A minibinder against a flagellin N-terminal domain

The starting design was a 94-residue minibinder that lay with two of its helices against a mostly helical site on a flagellin N-terminal domain-containing protein from the Cyanobacteriota/Melainabacteria group. All structures and outcomes described here are computational predictions, and none was measured in an experiment.

Target sequence: MGLAASQARFLQLTARKSDLEFRGQQLNQERTINAHNMEQLVEQMQAAAQVDDEGQLVNPNVYNVITAELELKHSIDRTLELELKNVDTQQQEVQTEVDAVSKVIDKNIDMTFKTFA

Starting binder sequence: SDDEDDEDASIQGSVIQVIKRILARISEIAAAAADDDDDDDDDDDELVEEIIEILEKILKALEEMLKTASPSIQEEIKQLIETVKRYLERFKSR

The two are predicted to dock like this:
């Protein structure tokens, strides 16, 4: 692979690496916001879990829809976790390629300099 | 209308707000899936099944609320029921 092609590949890989880093930051921010919302919903669920003297929910529709929202946020977090693991894997792959292309660029610069000098 | 029904209307209003948040989030998920050309994304199958279960819970809650809702709230509940049924059809048919 020639020097110009390696330099173009390096720029492409560093742009991809930056995109993946930004994606990972977005996913972590979404997980943090989701976790804060889940904490608030747990408090609401505990308040809605009031029972009467026979052990029946006082407001079963309130409890049921709050638990449904918690279930949705949990499912969303599981999806975000899987996406983050995928981003982490892609970052490792891109970093390996960046390192490899960087070594090729360094070798070609050294060989070119020795040839012309 | 005058005495103790205000607490029940407030409770139903709170339930409706939660349901609307859930449906808005589900709509965002459905819109994101529609924009992706490779929509045979198998890693979200568990999410779709959870969404179906959540929508069925919401439908049941809305139908129970309809039995005791005032006329002005009844129309909003009926529209939400139709929306939930439309979402169920969409997610079950994929």
């Amino acid at each position: 692979m020639g020097l110009a092609a390696s330099q173009a590949r390096f720029l492409q890989l560093t742009a991809r690496k930056s995109d993946l880093e930004f994606r990972g930051q977005q996913l972590n921010q979404e997980r943090t916001i989701n976790a804060h919302n889940m904490e608030q919903l747990v408090e609401q669920m505990q308040a809605a879990a009031q029972v009467d003297d026979e052990g029946q929910l006082v407001n079963p529709n309130v409890y049921n829809v709050i638990t449904a929202e918690l279930e949705l946020k949990h499912s969303i977090d599981r999806t975000l976790e899987l996406e983050l693991k995928n981003v982490d894997t892609q970052q490792q792959e891109v970093q390996t390629e960046v390192d490899a292309v960087s070594k090729v660029i360094d070798k070609n610069i050294d060989m070119t300099f020795k040839t012309f000098a | 209308s005058d005495d103790e029904d205000d607490e029940d209307a407030s409770i139903q209003g709170s339930v409706i707000q939660v349901i609307k948040r859930i449906l808005a989030r589900i709509s965002e998920i459905a819109a994101a899936a529609a924009d992706d050309d490779d929509d045979d994304d198998d890693d979200d199958d568990e999410l779709v099944e959870e969404i179906i279960e959540i929508l069925e819970k919401i439908l049941k809650a809305l139908e129970e609320m309809l039995k005791t809702a005032s006329p002005s709230i009844q129309e909003e509940i009926k529209q939400l029921i139709e929306t939930v049924k439309r979402y169920l059809e969409r997610f079950k048919s994929r």

Along the binder's first helix, V15, V18, I19, I22, R25, I26 and I29 covered a largely nonpolar strip of the target that included V62, V65, A68, L72 and I76, while R21 paired with target E69. From the second helix, L47 and E50 rested against target S75 and I54 against target E71 and L72, while E46 and K57 formed salt bridges with target R78 and E71, respectively. Each variant made one substitution in the template, meaning the best design so far.

By the model's reckoning, R to E at position 25 gave as good a binder as the template. The arginine had lain against target L72 and I76. Glutamate kept those contacts and formed a salt bridge with target K73, but also brought its negative charge near target E69. Attraction and repulsion may have offset each other, and the starting design remained the template.

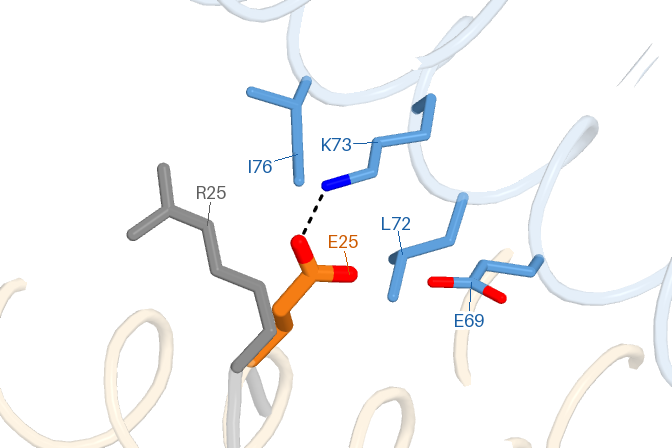
R to E at position 25, with the old side chain in gray, the new one in orange, and target E69, L72, K73 and I76 in blue. Throughout, dashed lines are the polar contacts of just the one model drawn; the text follows the consensus of the predictions, so the two can differ.

I to K at position 11 was a predicted setback. Isoleucine had only grazed target N59 and V62, whereas lysine settled against the loop residue N59 and hydrogen-bonded to it. A hydrogen bond at an exposed edge competes with water, so it may not have repaid the loss of a nonpolar side chain near V62. The substitution was dropped.

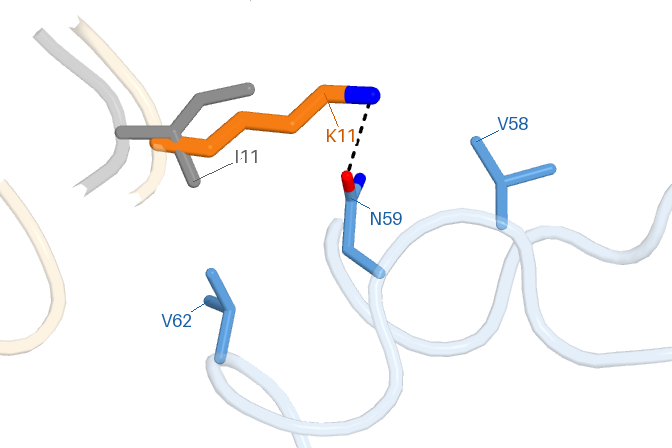
I to K at position 11, with target V58, N59 and V62.

With M to I at position 65, the binder kept its computed affinity. Both side chains only brushed target N61, so trading a flexible residue for a branched one changed little at the interface. The template stood.

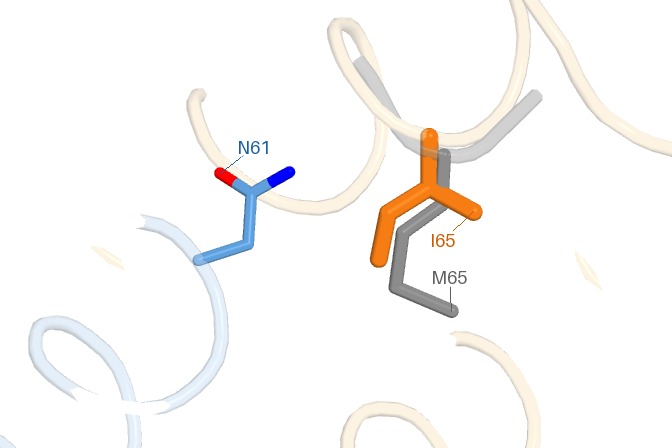
M to I at position 65, with target N61.

For S to F at position 14, modelled affinity improved. The small, polar serine had made no lasting contact with the target, but the phenylalanine ring lay against target V62 and I66. Covering these nonpolar side chains probably extended the water-excluding surface along the first helix. This variant became the template.

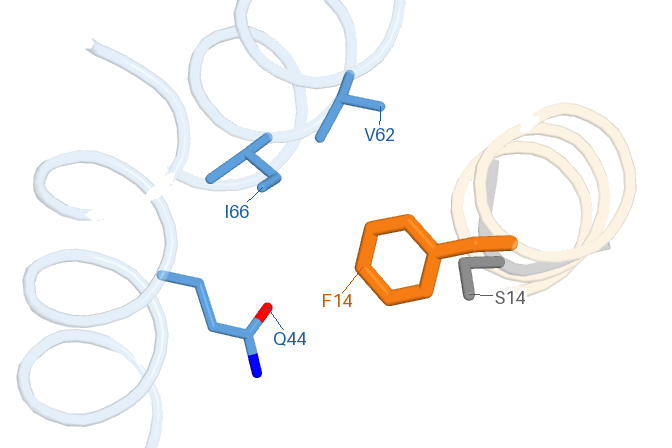
S to F at position 14, with target Q44, V62 and I66.

E to D at position 64 had no appreciable predicted effect. The glutamate had not engaged the target consistently, and the shorter aspartate, carrying the same charge, merely skimmed target N61. It was not adopted.

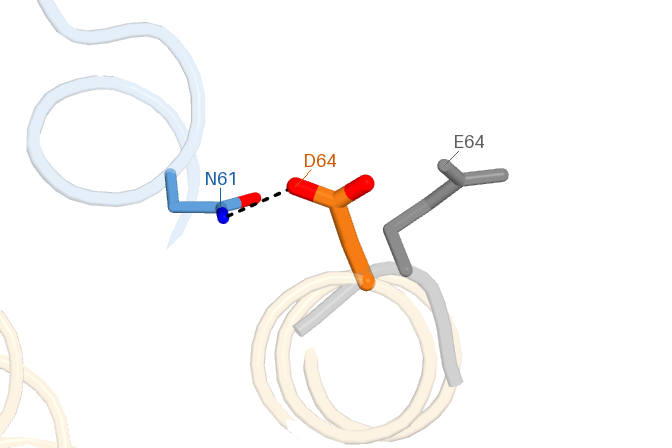
E to D at position 64, with target N61.

In silico, I to A at position 19 left affinity about where it was. Alanine lost the isoleucine's contact with target V65, while binder I54 and K57 gained contact with target A68, and binder A61 with target N61. Those gains may have compensated, or the neighboring binder valines may have covered V65 well enough. The template kept I19.

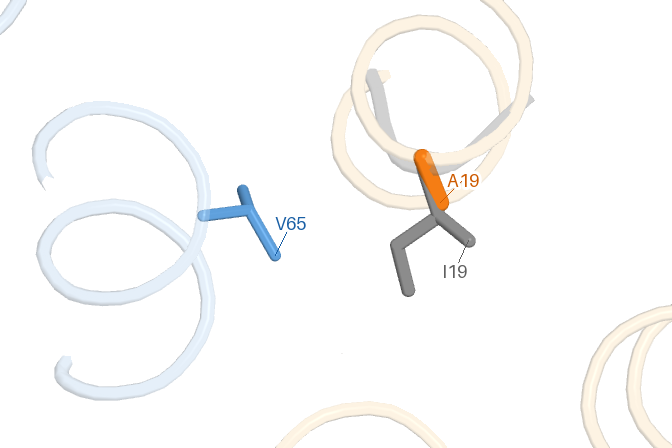
I to A at position 19, with target V65.

The model judged the variant with F to W at position 14 a weaker binder than the template. Tryptophan still met target V62 and I66 and also reached target Q44. Elsewhere, binder K57 and M65 gained contact with target A68 and N61, respectively, but binder V15 came away from N61 and binder L47 from target S75. The larger ring seems to have shifted how the binder sat, suggesting that this spot had room for phenylalanine but little more. F14 stayed.

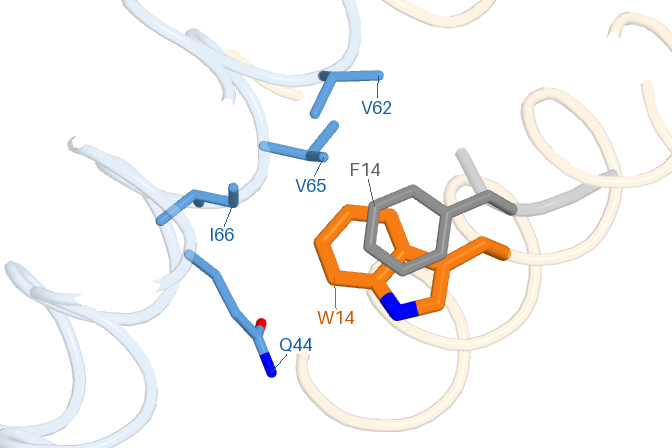
F to W at position 14, with target Q44, V62, V65 and I66.

E to M at position 46 was likely a wash for predicted binding. In this template, the glutamate had only a glancing contact with target R78. Methionine lay more fully against that arginine, and binder K57 picked up target A68, but neither brought a clear benefit. The template was unchanged.

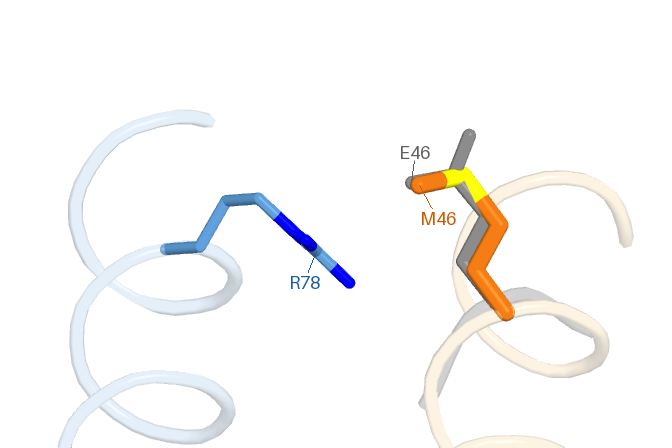
E to M at position 46, with target R78.

R to E at position 25, now in the template carrying F14, held its predicted affinity. Glutamate again preserved the contacts with target L72 and I76 and paired with target K73, this time with no close approach to target E69. Repulsion was therefore an incomplete explanation for the earlier result. More likely, the packing that both side chains supplied mattered more than their charge. R25 was retained.

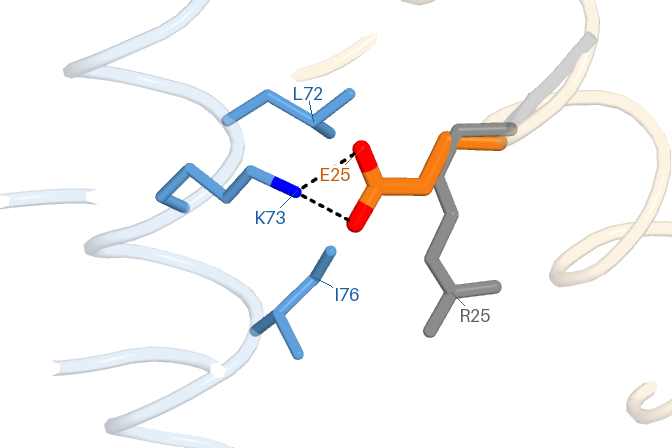
R to E at position 25, with target L72, K73 and I76.

After L to S at position 47, computed affinity was maintained. Leucine had rested on target S75, whereas serine came only into light contact with S75 and T79, and binder K57 again met target A68. Leucine against a small polar residue had apparently contributed little. The substitution was not carried forward.

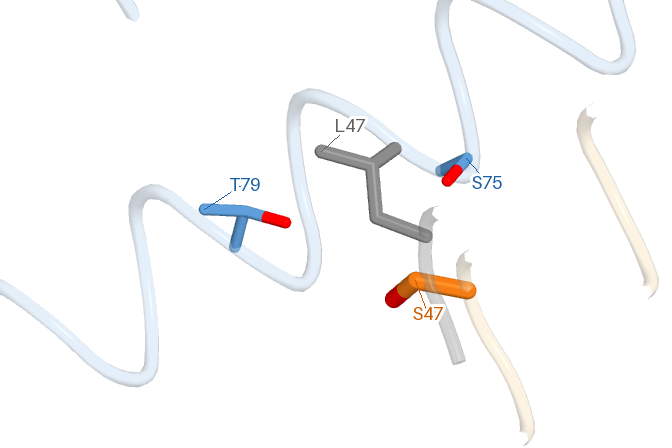
L to S at position 47, with target S75 and T79.

R to Y at position 21 was strongly unfavorable in the prediction. The arginine had formed a salt bridge with target E69, which an uncharged, rigid tyrosine could not reproduce. The model could not place this variant on the target with confidence, so its contacts could not be interpreted. The lost charge, the bulky ring or both may have been responsible, and the template kept R21.

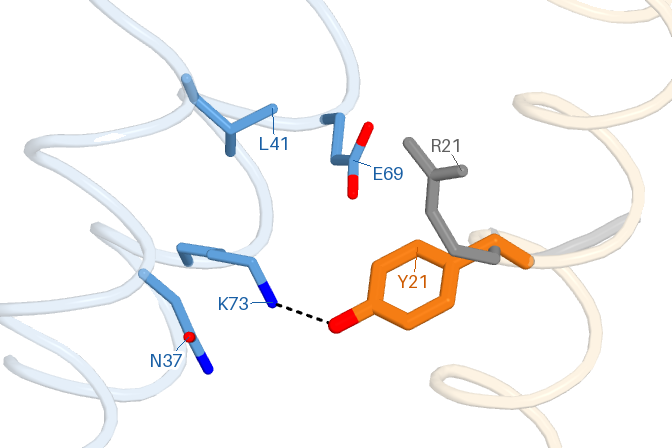
R to Y at position 21, with target N37, L41, E69 and K73.

E to A at position 50 was not expected to alter affinity. In this template, the glutamate lay against target S75, hydrogen-bonded to it and formed a salt bridge with target R78. Alanine kept only a faint touch on S75. Those polar interactions may have been worth little more than the contacts with water they replaced. E50 stayed in place.

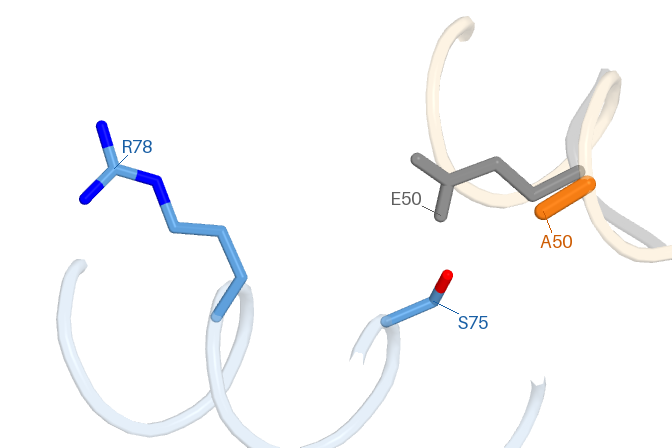
E to A at position 50, with target S75 and R78.

As modelled, I to L at position 51 gave a binder on a par with the template. Both isomers sat at the fringe of target L72, and binder K57 once more gained contact with target A68. That contact had now appeared in several variants without a predicted gain, so it probably counted for little alone. The template stood.

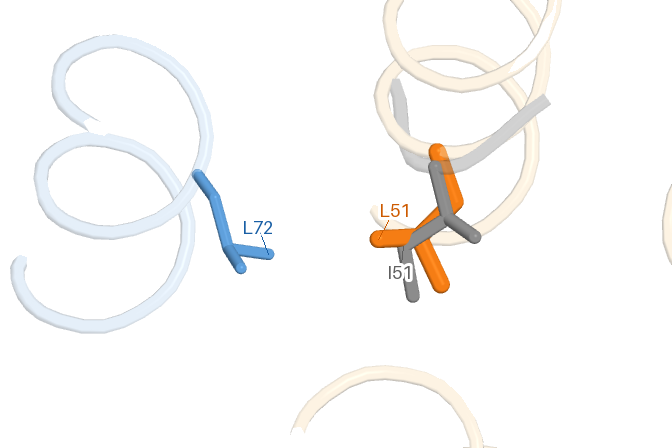
I to L at position 51, with target L72.

I to M at position 54 was a large predicted setback. Methionine met target E71 and L72 just as isoleucine had, but binder I26 lost its contact with L72. The compact, branched isoleucine may have let both helices close around that leucine in a way the longer, more flexible methionine did not, although this one lost contact hardly explained the size of the drop. The variant was set aside.

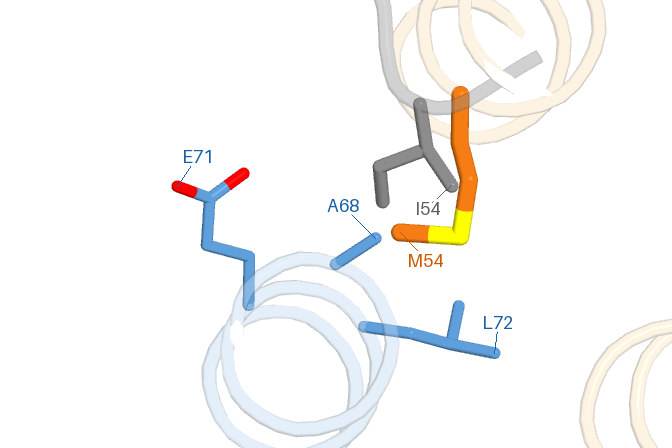
I to M at position 54, with target A68, E71 and L72.

With I to Q at position 51, the binder retained its modelled affinity. The polar glutamine only grazed target L72, as isoleucine and leucine had, so this position seemed too peripheral for its chemistry to matter much. The template kept I51.

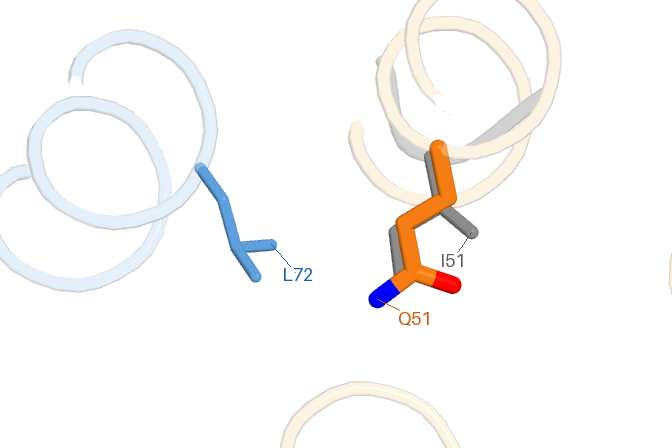
I to Q at position 51, with target L72.

For A to I at position 61, predicted affinity rose. Alanine had scarcely reached target N61 and V65. Isoleucine fitted against both and against target N64, while binder K57 gained contact with target A68. The larger nonpolar side chain probably filled a gap between the second helix and the target. This variant became the template.

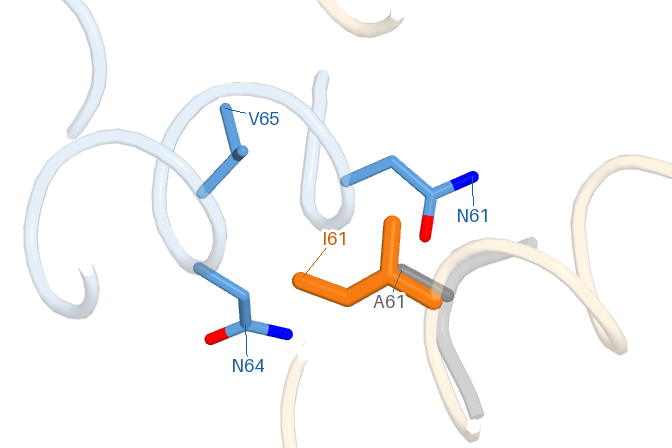
A to I at position 61, with target N61, N64 and V65.

That variant was the best design overall and was predicted to bind better than the starting design, with a confidently modelled interface. It carried two substitutions, S to F at position 14 and A to I at position 61.

Final binder sequence: SDDEDDEDASIQGFVIQVIKRILARISEIAAAAADDDDDDDDDDDELVEEIIEILEKILKILEEMLKTASPSIQEEIKQLIETVKRYLERFKSR

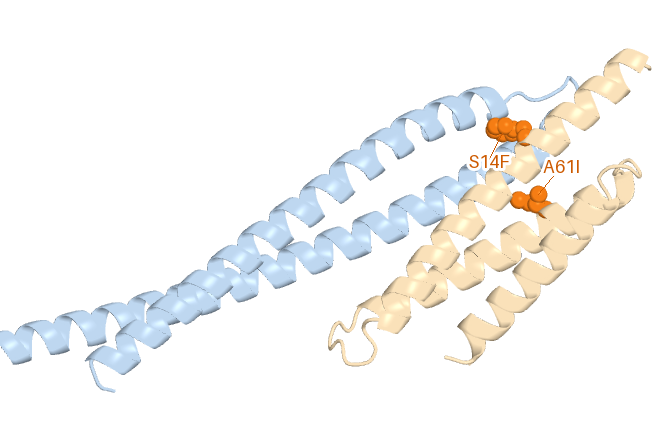
The whole final complex, with the target in pale blue, the binder in pale orange and the side chains that differ from the start as orange spheres.

For this target, the predictions favored a binder that covered the nonpolar strip from V62 to I76 with well-fitted side chains. They favored phenylalanine at binder position 14, over target V62 and I66, and isoleucine at position 61, against target N61, N64 and V65. They also favored keeping isoleucine at position 54, beside target L72, and arginine at position 21, opposite target E69. Binder V15, V18, I22, I26 and I29 supplied further nonpolar packing and K57 paired with target E71, though none of these was varied.

Binder positions 19, 25, 46, 47, 50, 51, 64 and 65 tolerated the substitutions tried, and a new salt bridge or hydrogen bond did not by itself raise predicted affinity. The choices the predictions disfavored were lysine at position 11, the larger tryptophan at 14 and, above all, tyrosine at 21 and methionine at 54.